The binder covered a mostly hydrophobic face of MoaD, a bacterial molybdenum cofactor biosynthesis protein. Phenylalanine, isoleucine and leucine side chains on the target's strands formed the floor of this site, bordered by charged residues, loops and the C-terminal tail. An 86-residue minibinder met it with its third and fourth helices and the loop between them. All structures and binding effects described here were computed, not measured.

Target sequence: MKIKYFAYLRDTTHTAAEHYSQPAATIGDLLEVLCQRYGPGFSRWIRTPEGGISTIAIILINGKDIRDGAWVDTPLSPEDEICIFPPVAGG

Starting binder: DKIKRVLKKMKKFFKKNKGSKNFKKKKRDKSKFALKKLEKKLPPSEKKKFRKKRKLVFKIFEDLLTDDTSLSPPAILYIIFRILLQ

Computed backbone of the complex, before any changes:
């Protein structure tokens, strides 16, 4: 699957896009892997303090928001394109 | 309110040019102009908060123009709505 990062997220991944070929059954599983890979600089955009996935970040699977699906339990397919947008920056 | 009125205008920009890839830059520029014009009319307290949202939207517009992405015009409008109404 292909992952695209936008705006401030690119400062934390140092890339606009990547191919992801490792196992990830759901978008929640994928986001967990990405947060571990890119560290706290990335995860602060994506997670709440409680450790869940922020509702103010925007995550699209093939152009459709995961909020319109099963949220973090939304299943992934190998041909999926995932677009991740950060929330508005503080200050 | 004023933000919702600008969003409605931006919907018209995207609908007017359906199916044409050569208007992608034009839609962005019209949207940028409309957002800057709104910002100038806002009271100082609202202007500061709106500026942060507009800067994120502008950065996303540049990313979308320079990247090979398959996001449809409705998906792009959705992202803008989510940010501006946040």
């Amino acid at each position: 699957m292909k992952i695209k990062y936008f705006a401030y997220l690119r400062d934390t991944t140092h890339t606009a896009a990547e191919h992801y070929s490792q196992p990830a059954a759901t978008i929640g599983d994928l986001l967990e892997v990405l947060c571990q890979r890119y560290g706290p600089g990335f995860s602060r955009w994506i997670r709440t303090p409680e450790g869940g996935i922020s509702t103010i970040a925007i995550i699209l699977i093939n152009g459709k928001d995961i909020r319109d699906g099963a949220w973090v339990d939304t299943p992934l397919s190998p041909e999926d394109e995932i677009c991740i947008f950060p929330p508005v920056a503080g200050g | 309110d004023k933000i919702k009125r600008v969003l409605k205008k931006m919907k018209k920009f995207f609908k007017k040019n359906k199916g044409s890839k050569n208007f992608k830059k034009k839609k962005r520029d019209k949207s940028k102009f409309a957002l800057k014009k709104l910002e100038k009319k806002l009271p100082p307290s609202e202007k500061k908060k709106f500026r942060k949202k507009r800067k994120l939207v502008f950065k996303i517009f540049e990313d979308l123009l320079t990247d090979d992405t398959s996001l449809s015009p409705p998906a792009i409008l959705y992202i803008i709505f989510r940010i501006l109404l946040q």

Each mutant was made from, and compared with, the best design so far, called the incumbent.

## Mutant 1: D68E and I79Y

With D68E and I79Y, predicted binding was weaker. The binder's Ile79, on helix 4, had nestled against the target's Ile58, Leu60 and Phe85. Tyrosine gained a hydrogen bond to the backbone of target Pro86 but left Leu60. In the binder's loop, Glu68 lost the backbone hydrogen bond that Asp68 had made to target Lys4. Either loss could have mattered.

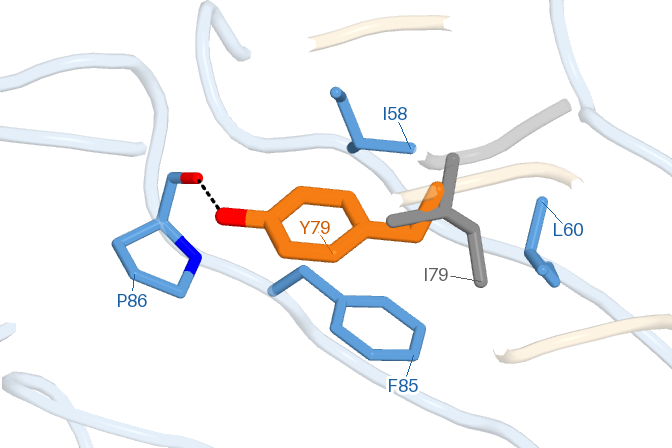
I79Y beside target Ile58, Leu60, Phe85 and Pro86, with the old side chain gray, the new one orange and target residues blue. In every panel, a dashed line is a polar contact in that particular model; the text counts only contacts that most of the models share.

## Mutant 2: L56F and R82K

The mutant carrying L56F and R82K was predicted to bind far more weakly. On helix 4, the binder's Arg82 had hydrogen-bonded to the target backbone at Thr55 and Ala57 and formed a salt bridge with target Asp65. Lysine kept none of these, probably because it lacks arginine's broad array of donors. On helix 3, Phe56 added contacts with target Ala7 and Pro86 without rescuing the pair.

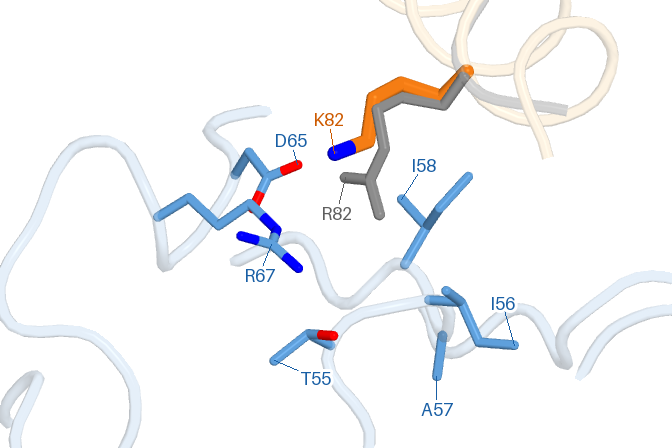
R82K near target Thr55, Ala57, Ile58 and Asp65.

## Mutant 3: D63T and A75Q

Together, D63T and A75Q were predicted to be harmful. The binder's Asp63, on helix 3, had touched target Phe6, hydrogen-bonded to the Ala7 backbone and formed a salt bridge with Arg10. Uncharged threonine merely rested against Arg10. Gln75 gained a hydrogen bond to the backbone of target Gly63, but apparently this was no replacement.

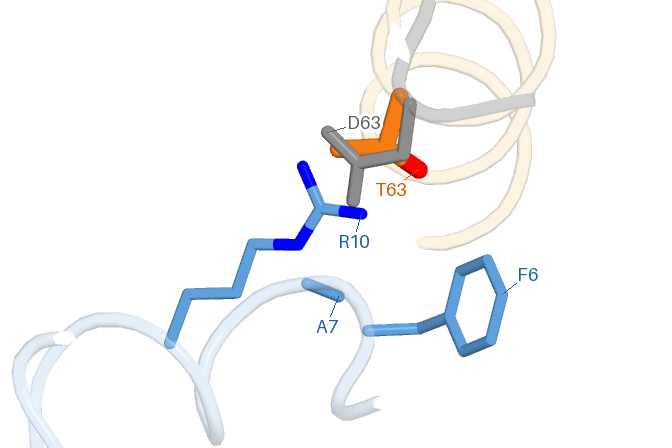
D63T beside target Phe6, Ala7 and Arg10.

## Mutant 4: L56I and L64I

L56I and L64I, both on helix 3, reduced predicted binding. Ile56 still met the target's Tyr8 and Val88, whereas Ile64 only grazed target Phe6, which leucine had pressed against. Isoleucine branches closer to the backbone and suits helices less well, so shape may have mattered even with hydrophobicity preserved.

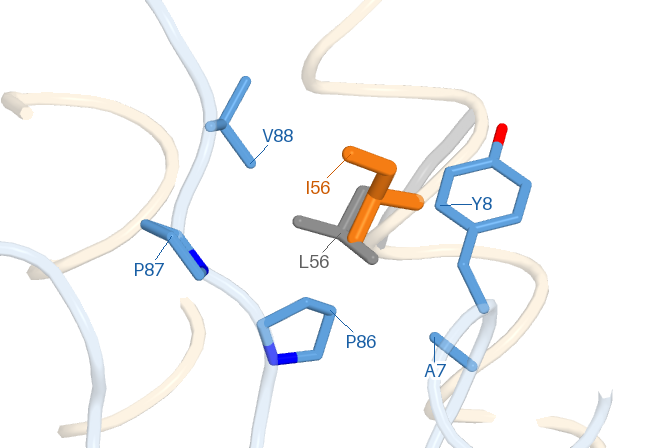
L56I near target Tyr8, Pro86 and Val88.

## Mutant 5: D68E and I79D

Predicted binding was far weaker with D68E and I79D, and the binder could not be reliably placed on the target. This mutant differed from the first only at position 79, so aspartate fared worse there than tyrosine. A likely reason is the cost of burying a charge against the target's Ile58, Leu60 and Phe85.

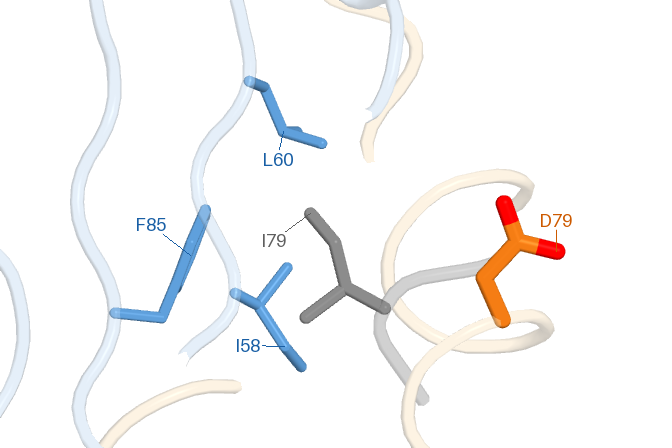
I79D with target Ile58, Leu60 and Phe85.

## Mutant 6: D63L and L64V

D63L with L64V was predicted to be very harmful, leaving no trustworthy model of the complex. Leucine could not supply Asp63's polar bonds to target Ala7 and Arg10, and the shorter valine may have fallen short of target Phe6.

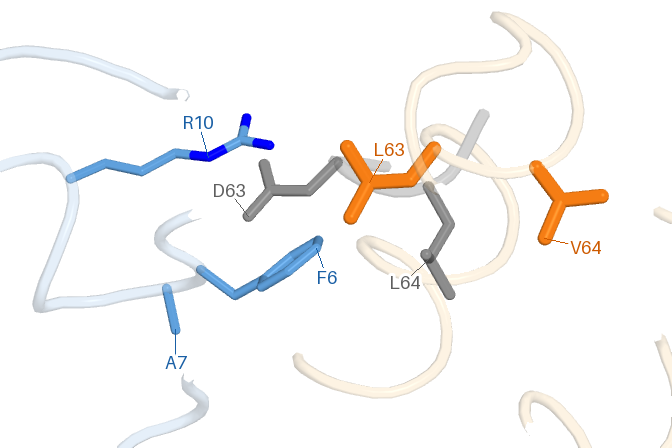
D63L and L64V with target Phe6, Ala7 and Arg10.

## Mutant 7: D63W and R82V

Combining D63W and R82V sharply reduced predicted binding. No dependable docking arrangement emerged. Each substitution removed a charged binder side chain that had made both a salt bridge and hydrogen bonding to the target backbone, plausibly loosening both interface helices at once.

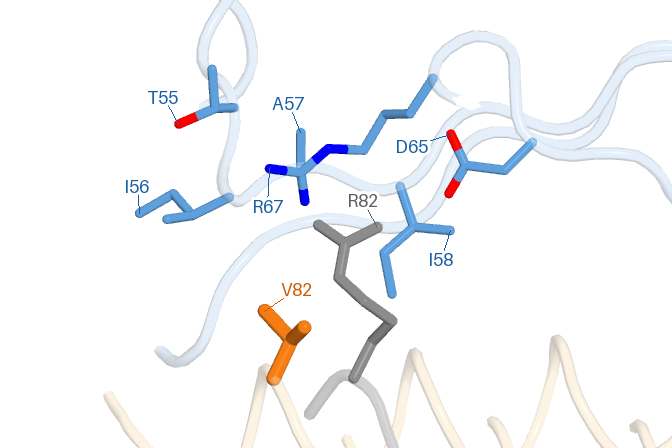
R82V, overlaid on the incumbent's pose, near target Thr55, Ala57 and Asp65.

## Mutant 8: L64I and Q86M

L64I and Q86M left predicted binding about unchanged, and the incumbent stayed. Ile64 again drew back from target Phe6, while methionine at the binder's C-terminus gave up Gln86's hydrogen bonds to the target backbone at Ile56 and Val88. These contacts seemed dispensable, which cast suspicion on L56I in mutant 4.

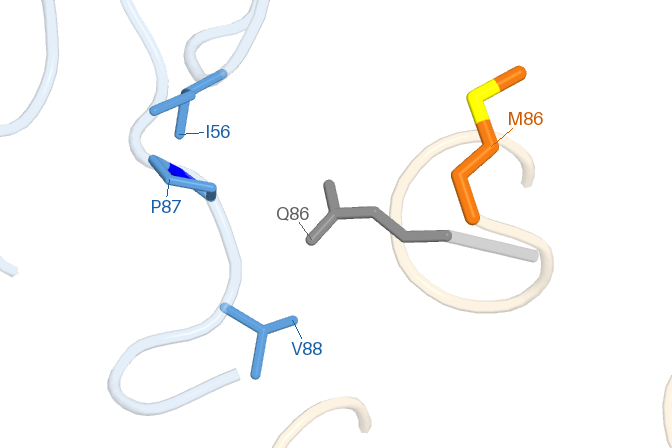
Q86M near target Ile56, Pro87 and Val88.

## Mutant 9: D63V and D68Y

With D63V and D68Y, the design was predicted to bind much more weakly. Its position on the target was too uncertain to read new contacts. Valine could not reproduce Asp63's salt bridge to target Arg10, though a bulky tyrosine in the binder's loop may also have contributed.

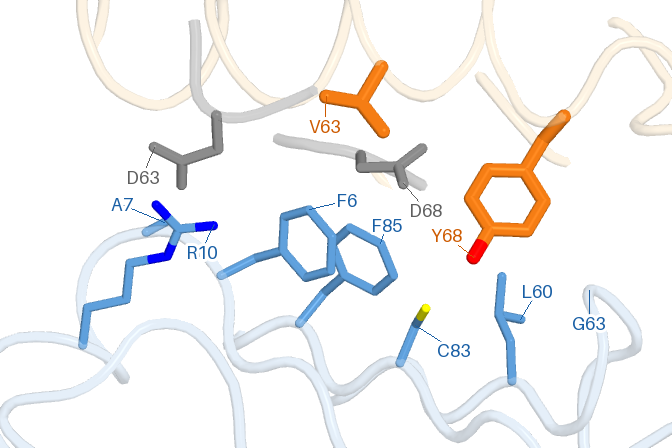
D63V and D68Y, overlaid on the incumbent's pose, with target Phe6, Arg10, Cys83 and Phe85.

## Mutant 10: D67G and Q86S

D67G and Q86S were predicted to be harmless, but were not kept. Glycine removed the binder loop's salt bridge to target Arg10, and serine only brushed target Val88. Asp67 thus seemed a less important partner for that arginine than the binder's Asp63.

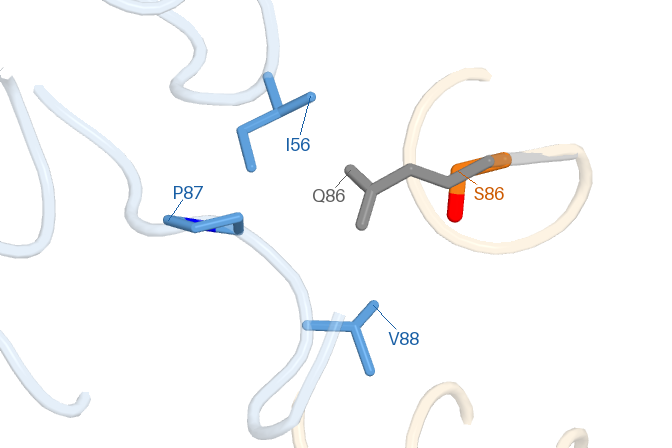
Q86S beside target Ile56, Pro87 and Val88.

## Mutant 11: T66K and Y78H

The mutant with T66K and Y78H was predicted to bind more tightly and became the incumbent. On helix 4, His78 lay against target Asp65 and hydrogen-bonded to it, as tyrosine had. Binder position 66 made no lasting contact before or after. Elsewhere, the binder's Leu71 reached target Leu60, and its Ser70 lost a hydrogen bond to target Glu81. These shifts did not clearly explain the gain.

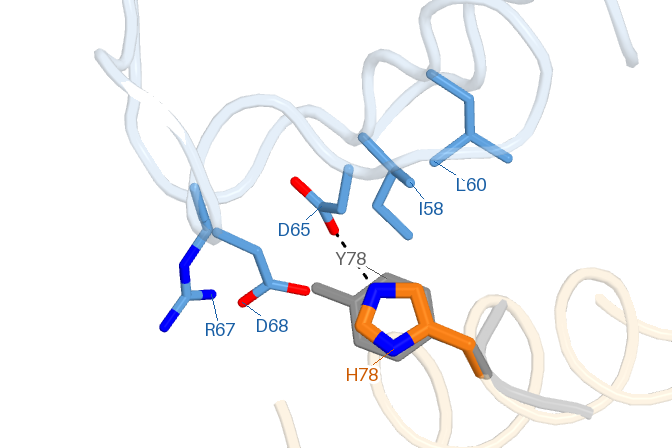
Y78H near target Leu60, Asp65 and Arg67.

## Mutant 12: S70N and I83K

S70N and I83K made predicted binding far weaker. Lys83, on helix 4, kept isoleucine's contact with target Ile58 and added hydrogen bonds to the target backbone at Ile56 and Pro86. However, the binder's neighbouring Arg82 and Gln86 lost contacts, and Asn70 lost serine's faint touch on target Glu81. The new bonds may not have repaid the cost of placing a charge beside the hydrophobic floor.

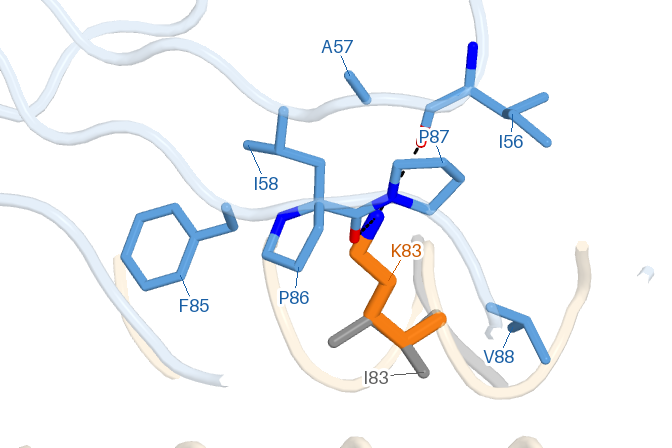
I83K among target Ile56, Ile58, Phe85 and Pro86.

## Mutant 13: D1S and K59R

Predicted binding improved with D1S and K59R, and both were carried forward. Lys59, on helix 3, had leaned on the target's Ala7 and Tyr8. Arginine left Tyr8 but hydrogen-bonded to the Ala7 backbone and formed a salt bridge with target Asp11. Those bonds offered a plausible explanation, although the substitution at binder position 1, outside the interface, was not tested separately.

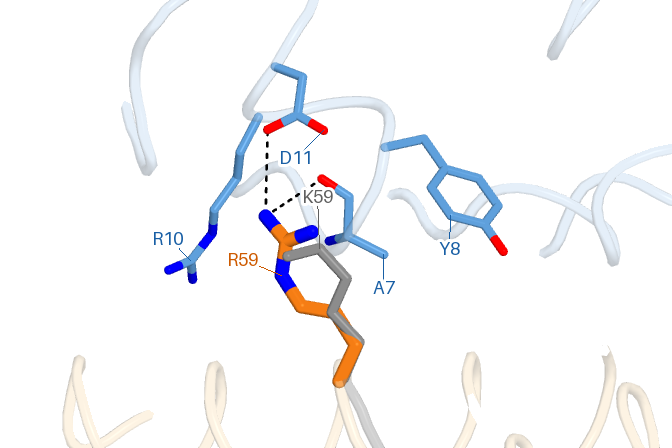
K59R beside target Ala7, Tyr8 and Asp11.

## Mutant 14: K27F and R59L

K27F and R59L were predicted to be helpful, giving a new incumbent. Leucine surrendered arginine's polar bonds and settled against target Ala7 and Tyr8, while the binder's Leu56 gained contact with target Pro86. Hydrophobic packing may suit this spot better than a salt bridge. Phe27, on helix 2, made no steady contact with the target but could have acted through the binder's fold.

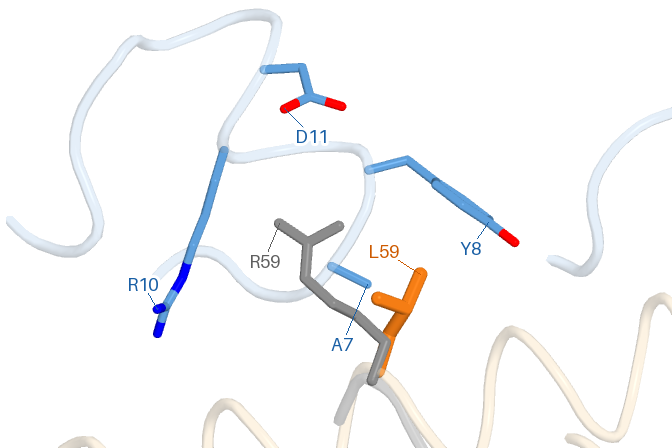
R59L beside target Ala7, Tyr8 and Asp11.

## Mutant 15: K52R and S72T

After K52R and S72T, predicted binding was essentially unchanged, and neither was adopted. On helix 3, Arg52 skimmed the target's tail around Val88 to Gly90, much as lysine had. Binder position 72 stayed out of steady contact, so little changed at the interface.

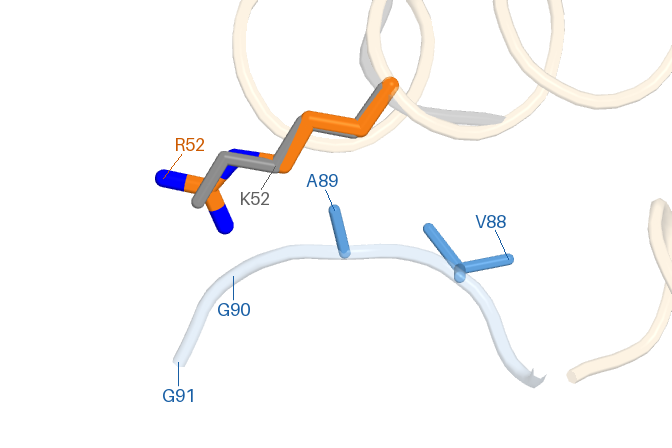
K52R near target Val88, Ala89, Gly90 and Gly91.

## Mutant 16: K52R and A75Q

Pairing K52R with A75Q weakened predicted binding. Arg52 now hydrogen-bonded to the backbone of target Ala89, and Gln75 pressed against target Gly63, which alanine had only grazed. Added contacts did not explain the decline. Since K52R had been tolerated and A75Q also appeared in mutant 3, this spot on helix 4 may prefer a small residue.

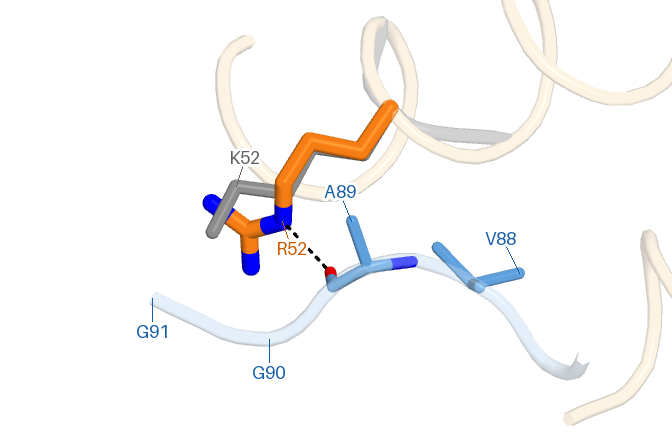
K52R alongside the target's tail, from Val88 to Gly91.

## Mutant 17: L59I and T69F

The design with L59I and T69F was predicted to bind more weakly. Ile59 retained contact with target Ala7 and Tyr8, and Phe69 in the binder's loop met target Lys4 and Phe6 more fully than threonine had. The contacts gave no clear cause, though isoleucine's branching or a strained loop might have been responsible.

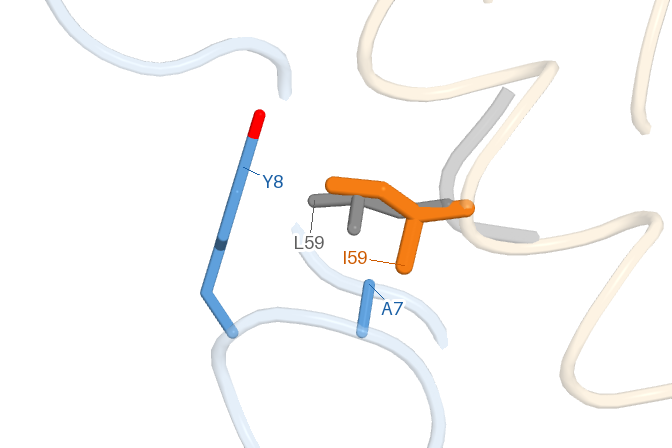
L59I against target Ala7 and Tyr8.

## Mutant 18: R5S and I83T

R5S and I83T were predicted to be harmless, and the incumbent stood. Binder position 5, on helix 1, was outside the interface. Thr83 loosened isoleucine's contact with target Ile58, and the binder's Gln86 lost its hydrogen bond to target Ile56. A small, neutral side chain therefore seemed acceptable at position 83.

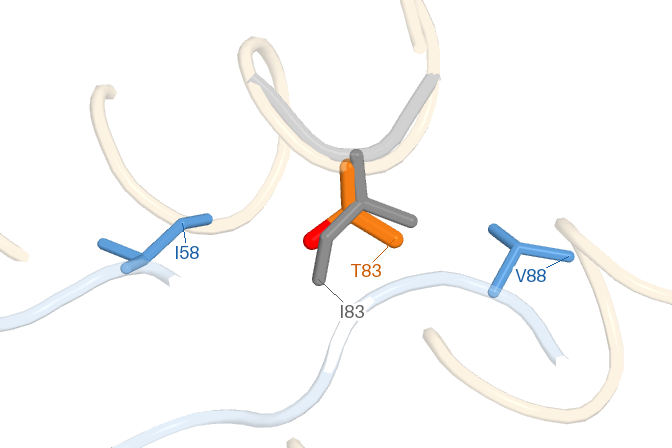
I83T near target Ile58 and Val88.

## The resulting design

The best design was mutant 14, predicted to bind far more tightly than the start, with a confidently modelled interface. It carried D1S, K27F, K59L, T66K and Y78H, of which only positions 59 and 78 steadily touched the target.

Final binder: SKIKRVLKKMKKFFKKNKGSKNFKKKFRDKSKFALKKLEKKLPPSEKKKFRKKRKLVFLIFEDLLKDDTSLSPPAILHIIFRILLQ

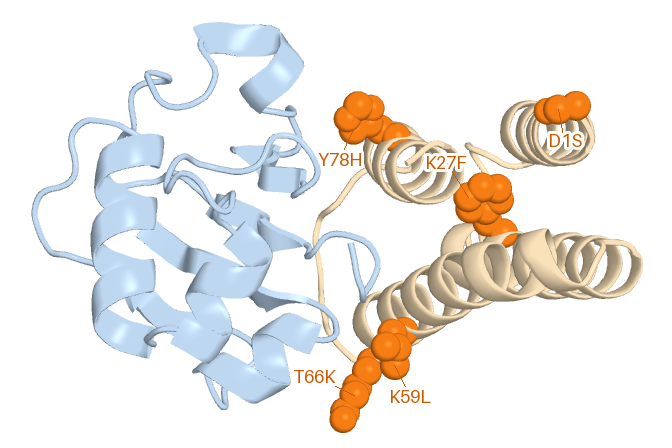
The final complex, with the target pale blue, the binder pale orange and side chains that differ from the start as orange spheres.

## What MoaD wants from a binder

The predictions favored a hydrophobic centre flanked by polar anchors. The binder's Ile79 covered target Ile58, Leu60 and Phe85, supported by its own Ile60 and Ile83. Leucines at binder positions 56 and 59 covered target Ala7, Tyr8 and Val88. The binder's Asp63 and Arg82 paired with target Arg10 and Asp65, respectively, and bonded to the target backbone, while His78 also engaged that aspartate. Every mutant lacking Asp63 or Arg82 had weaker predicted binding, though each carried a second substitution.

Binder positions 67 and 86 looked forgiving. The predictions argued against aspartate at 79 and, less directly, against tyrosine there, lysine at 83, glutamine at 75 and isoleucine at 56 or 59. They favored keeping the anchors and fitting the hydrophobic surface closely over simply adding hydrogen bonds or bulk.